# Tuning a helical minibinder against a globin

The starting design is a 94-residue minibinder that lays two helices against its target, a globin. The binder's second helix makes most of the contacts, with the first running alongside. Every structure and binding outcome here is a computed prediction, not a measurement.

Target sequence: MTRQRVSLGPERKPWVRIAPDGSEVVVDTLYDLVGSDWFDELAKRFYDGVAADSVLRPLYPDDLDGPTHRLSGFLRQYWGGPADYSAERGHPRLRMRHAPYVIGSEQRDAWLQCMATALAGGGLAPIAESAVMEYFQSAAQHLVNAPD

Starting binder: SEIEREIEEIEAEIRELEAELKKLQKIMKILEAIEEFLWKRLREVPPGSEEAKRIERQLKIVRDKLFVVRMKIEAILNRLDILEYKLEELRAQQ

The binder's Phe67 and Met71 sit among hydrophobic target residues, including Phe74 and Trp111. Farther along, its Glu74 and Asn78 meet the target's Arg70, while its Glu18 and Glu84 pair with target Arg89. Each mutant is built on and compared with the incumbent, the best design so far.

## E74W

If the binder carried E74W, would its predicted binding get stronger? No, it would weaken sharply. The binder's Glu74 forms a salt bridge with target Arg70 and a hydrogen bond with target Tyr85. Tryptophan replaces that charge with bulk, a plausible cause of the drop, though the mutant cannot be placed reliably on the target.

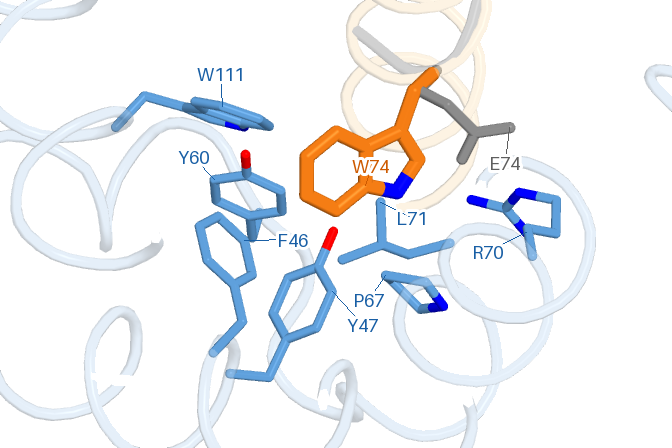
E74W laid onto the incumbent's pose near target Arg70 and Trp111, with the old side chain gray, the new one orange and target residues blue. The close-ups each come from a single predicted structure, whose polar contacts are dashed; the text counts only contacts that most of the models share.

## L80K

What happens when the binder carries L80K? Predicted binding stays about level. The binder's Leu80 rests against target Arg89, whereas lysine finds no lasting partner. The pose shifts and binder Leu77 and Glu84 also lose that arginine, suggesting these contacts are dispensable.

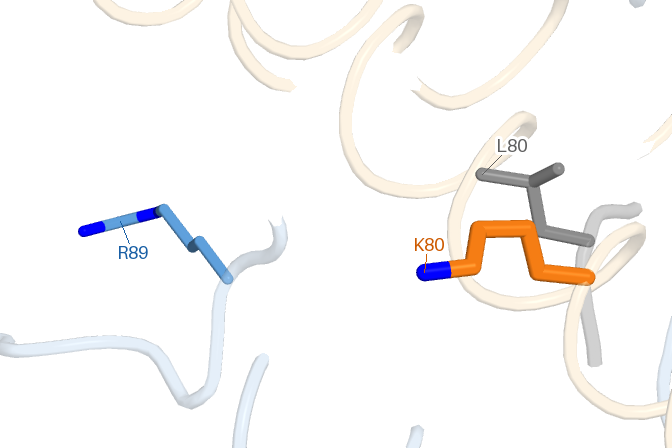
L80K beside target Arg89.

## E18Q, V68Q and E84W

Should E18Q, V68Q and E84W together be considered a gain in binding? No, their predicted effect is neutral. Both binder glutamates give up salt bridges to target Arg89, while the new Gln68 touches target His142 as valine does. The binder shifts, and the separate effects cannot be untangled.

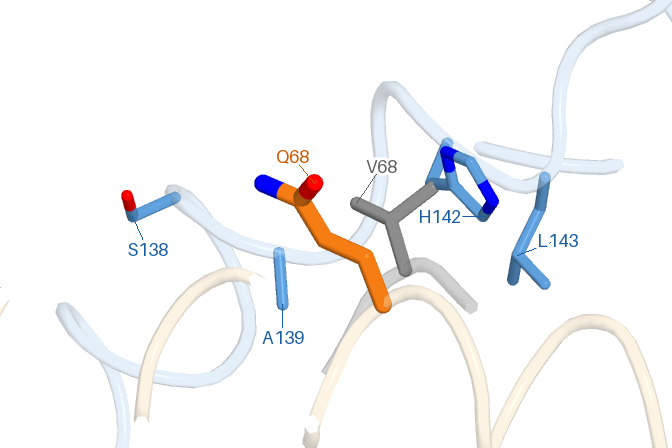
V68Q near target Ser138, Ala139, His142 and Leu143.

## L17A

Is it correct to say that L17A outperforms the incumbent? No, modelled binding is on par. The binder's Leu17 only grazes target Ala99 and Pro100, so there seems little to lose when alanine lets go and the pose shifts.

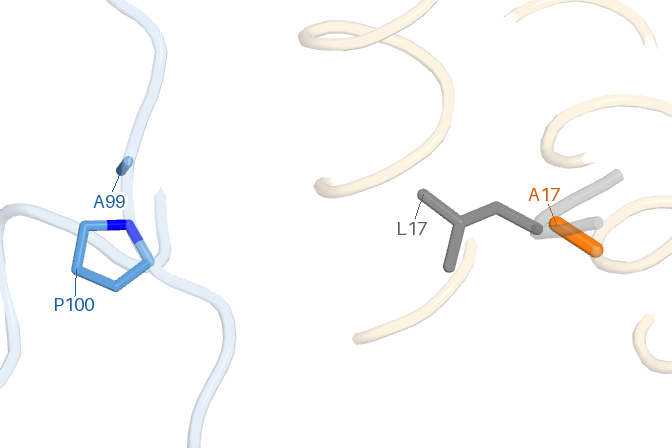
L17A beside target Ala99 and Pro100.

## E20Q

If the binder carried E20Q, would its predicted binding strengthen? No, it would stay about the same. The binder's Glu20 shares a backbone hydrogen bond with target Arg97 and leans on target His98. Glutamine keeps neither in the shifted pose, though new hydrogen bonds elsewhere, to target Ser86 and His142, may compensate.

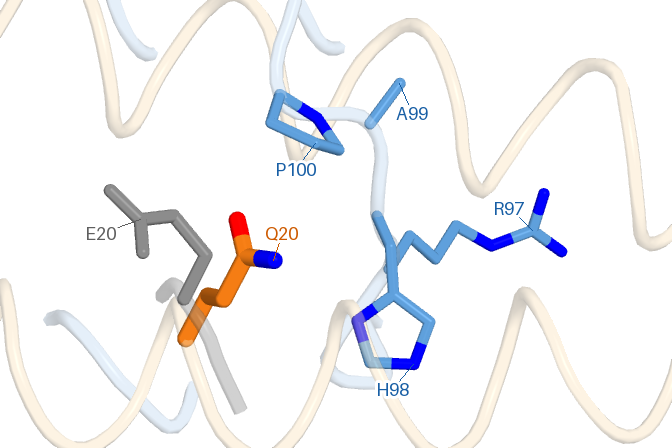
E20Q near target Arg97 and His98.

## N78S

What happens to binding when the binder carries N78S? It is predicted to deteriorate. The binder's Asn78 fits against target Tyr60, Pro61 and Pro67 and hydrogen-bonds to target Arg70. Serine may be too short to do both jobs, but the mutant's pose is too uncertain to confirm this.

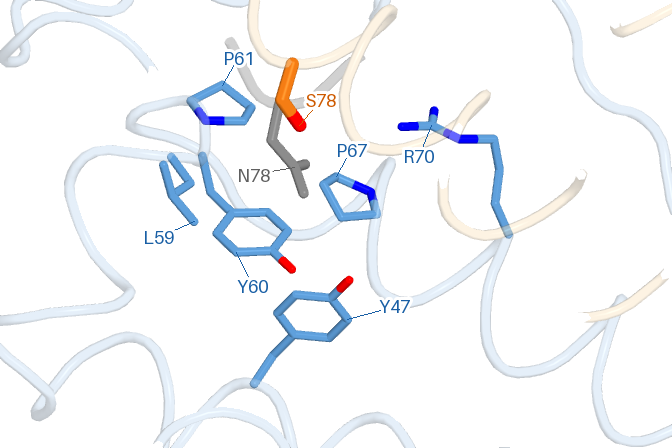
N78S among target Tyr60, Pro61, Pro67 and Arg70.

## R15M

Should R15M count as a gain-of-binding mutant? No, it is computed to be neutral. The binder's Arg15 merely brushes target Arg95, and methionine makes no stable contact. Removing a positive charge near another might help in principle, but these two hardly meet.

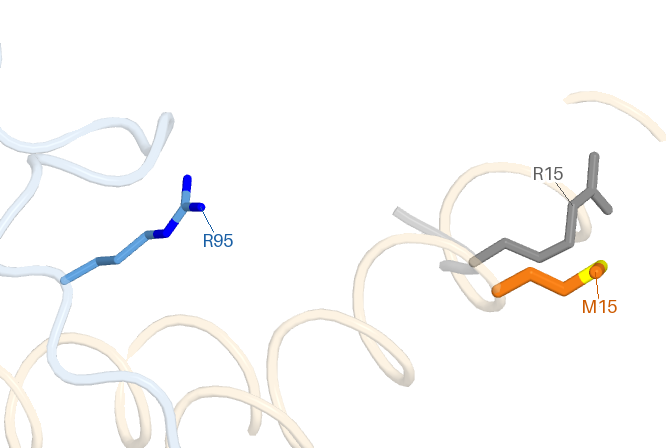
R15M beside target Arg95.

## K22V

Is it fair to say that K22V outperforms the incumbent? No, the two are on par in predicted binding. The binder's Lys22 also just skims target Arg95. Valine holds no contact as the pose shifts, consistent with a peripheral position.

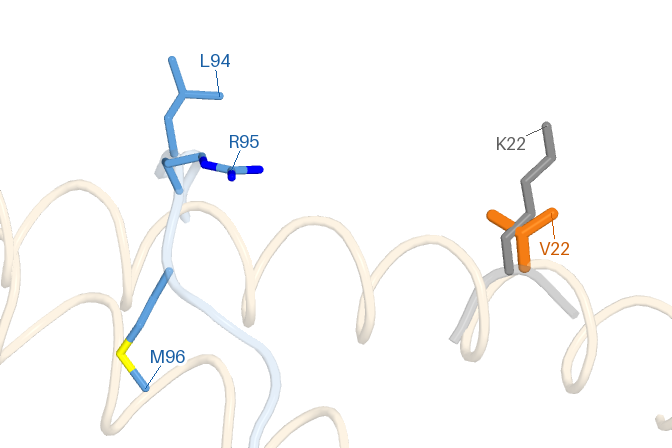
K22V near target Leu94, Arg95 and Met96.

## E16I, E18Q and L77K

If the binder carried E16I, E18Q and L77K, would binding get stronger? No, it is expected to stay about the same. The first two edits remove a glancing contact with target Arg97 and a salt bridge to target Arg89. The binder's Leu77 lies against target Arg70, Ala87 and Arg89, and lysine retains only Arg70. That brings like charges together, yet the combination is tolerated, perhaps because the pose adjusts.

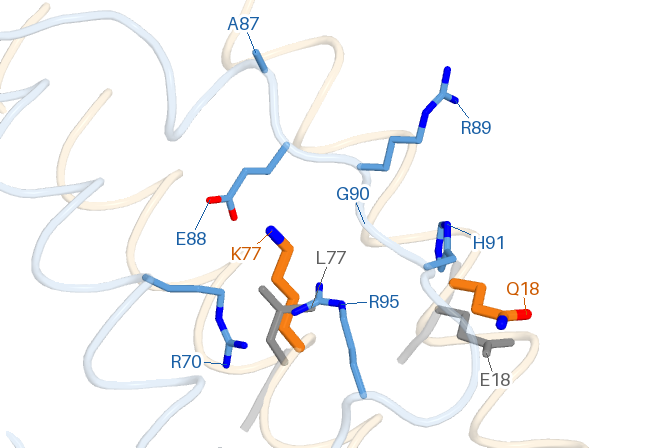
L77K and E18Q with target Arg70, Ala87, Arg89 and Arg95.

## N78E

What happens when the binder carries N78E? Predicted binding deteriorates severely, and no dependable pose emerges. An acid might seem a good match for target Arg70, but glutamate is longer than asparagine and may fit poorly beside target Tyr60, Pro61 and Pro67. Together with N78S, this suggests that both size and hydrogen-bonding geometry matter in this pose.

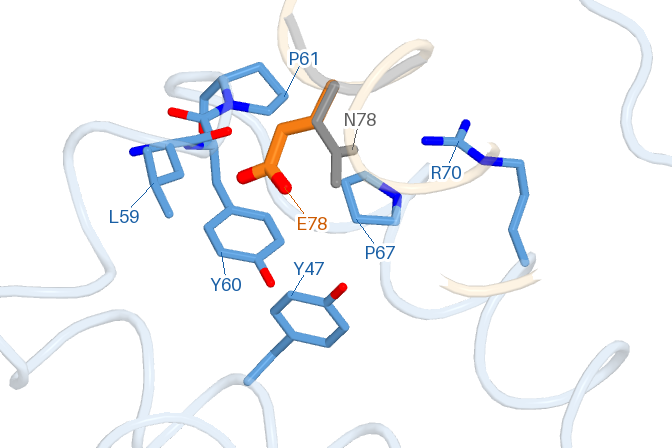
N78E laid onto the incumbent's pose near target Tyr60, Pro61, Pro67 and Arg70.

## E32F, A75M and I82Y

Should the mutant with E32F, A75M and I82Y be considered a gain in binding? Yes, the predicted gain is large, and it becomes the incumbent.

In the binder's first helix, Glu32 hydrogen-bonds to target Gln77, whereas phenylalanine lies against both that residue and target Phe74. In the second, Ala75 touches target Tyr101, while the longer methionine reaches target Leu59 and Ile103. The binder's Ile82 meets target Tyr60 and Pro61, but tyrosine instead settles against target Met96, His98 and Ala99.

The pose shifts too, bringing binder Met28 and Leu66 onto target Phe74. Better coverage of nonpolar surface is a likely explanation, although no single edit can take the credit.

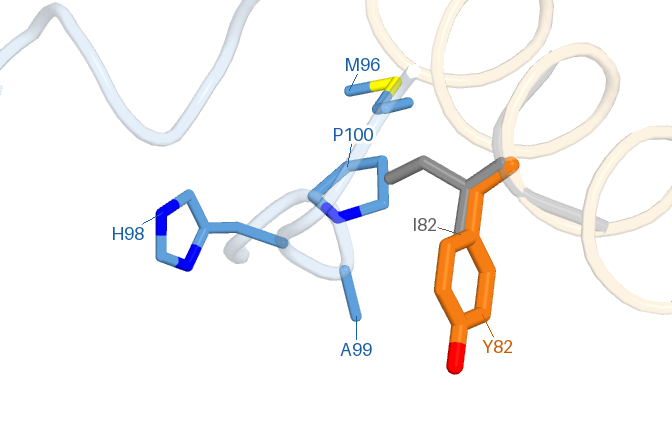
I82Y near target Met96, His98 and Ala99, with the old binder laid onto the new pose.

## M71V

Is it correct to say that M71V outperforms this incumbent? No, computed binding is comparable. Methionine and valine at binder position 71 both touch target Leu143, so the smaller hydrophobic side chain appears sufficient.

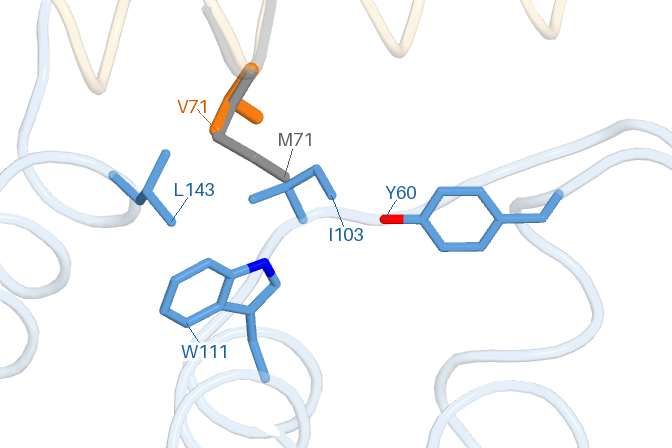
M71V near target Trp111 and Leu143.

## F67Y

If the binder carried F67Y, would its predicted binding get stronger? No, it would weaken instead. The binder's Phe67 nestles among target Trp111, Phe136, Ala139, Ala140 and Leu143. Of these, tyrosine keeps only Trp111 and Ala139. Its hydroxyl needs room and a hydrogen-bonding partner, which this greasy pocket probably fails to offer.

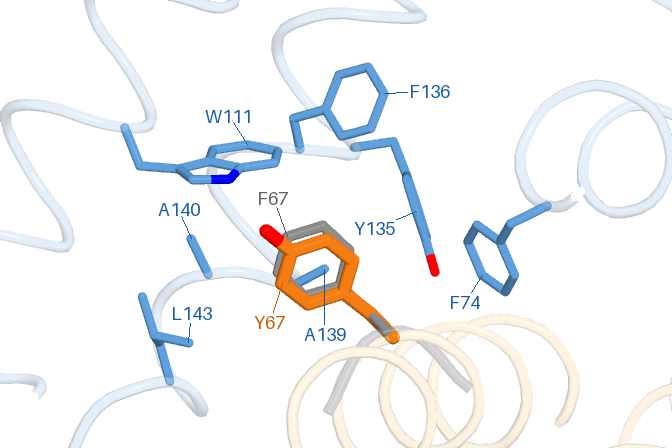
F67Y among target Trp111, Phe136, Ala139, Ala140 and Leu143.

## K60Y

What happens when the binder carries K60Y? Modelled binding stays roughly level. The lysine's hydrogen bond to target Ser138 gives way to a tyrosine contact with target Leu8. The binder's Asp64 picks up a bond to the same serine, which may even out the exchange.

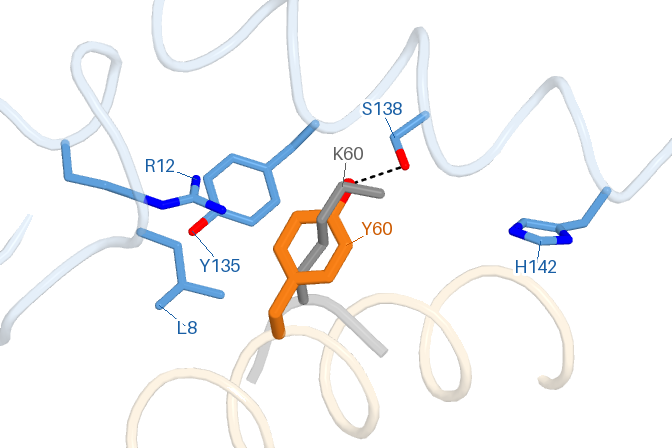
K60Y near target Leu8, Tyr135 and Ser138.

## R70W

Should R70W be considered a gain-of-binding mutant? Yes, it is predicted to gain binding, and the edit is carried forward. The binder's Arg70 lies along target Leu71 and Phe74. Tryptophan keeps both, adds target Tyr85 and Trp111, and hydrogen-bonds to that tyrosine. A broad, uncharged ring plausibly suits these aromatic surroundings better than a flexible, charged chain.

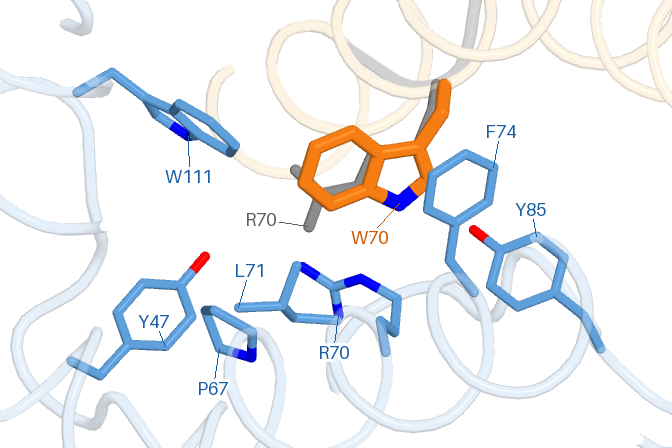
R70W among target Leu71, Phe74, Tyr85 and Trp111.

## R63M

Is it correct to say that R63M outperforms the incumbent? Yes, its predicted binding is better, and the edit is kept. The binder's Arg63 touches and hydrogen-bonds to target Tyr78, but sits near the like charge of target Arg3. Methionine gives up the side-chain hydrogen bond, retains the one from its backbone, and contacts target Tyr78, Trp79 and Tyr135. Less repulsion and more nonpolar contact may both contribute.

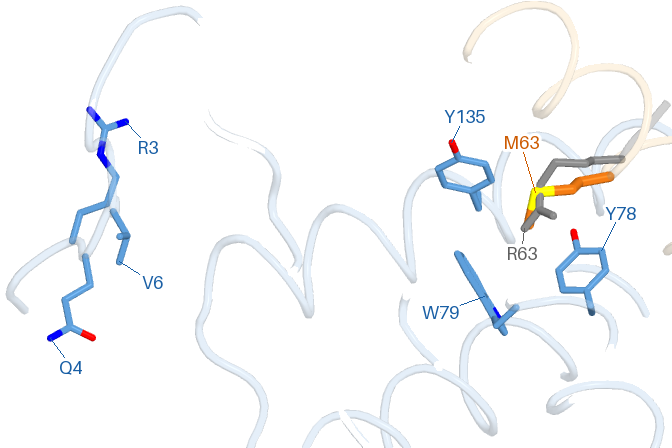
R63M near target Arg3, Tyr78, Trp79 and Tyr135.

## What this globin wants from a binder

The best design carries E32F, R63M, R70W, A75M and I82Y, and is predicted to bind far better than the start.

Final binder: SEIEREIEEIEAEIRELEAELKKLQKIMKILFAIEEFLWKRLREVPPGSEEAKRIERQLKIVMDKLFVVWMKIEMILNRLDYLEYKLEELRAQQ

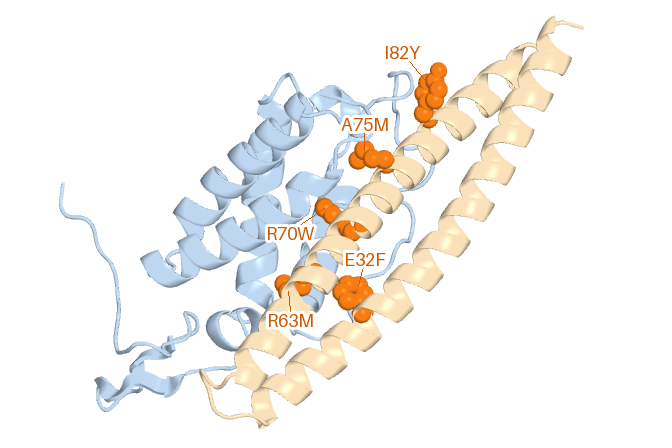
The final complex, with the target pale blue, the binder pale orange and side chains that differ from the start as orange spheres.

The predictions favor a hydrophobic face centered on the binder's second helix: phenylalanine at 67 in the pocket by target Trp111, a large aromatic at 70, and methionine at 63 against the target's rings. They also favor binder Phe32, Met75 and Tyr82 as a set, while position 71 accepts methionine or valine.

Two polar binder residues look worth keeping, though both are tested only in the starting design. Glu74 still pairs with target Arg70 in the final complex, and Asn78 now hydrogen-bonds to the backbone of target Leu59.

The predictions argue against a hydroxyl on the ring at binder position 67, tryptophan at 74, and serine or glutamate at 78. The edits tried between binder positions 15 and 22, and those that drop salt bridges to target Arg89, make little predicted difference.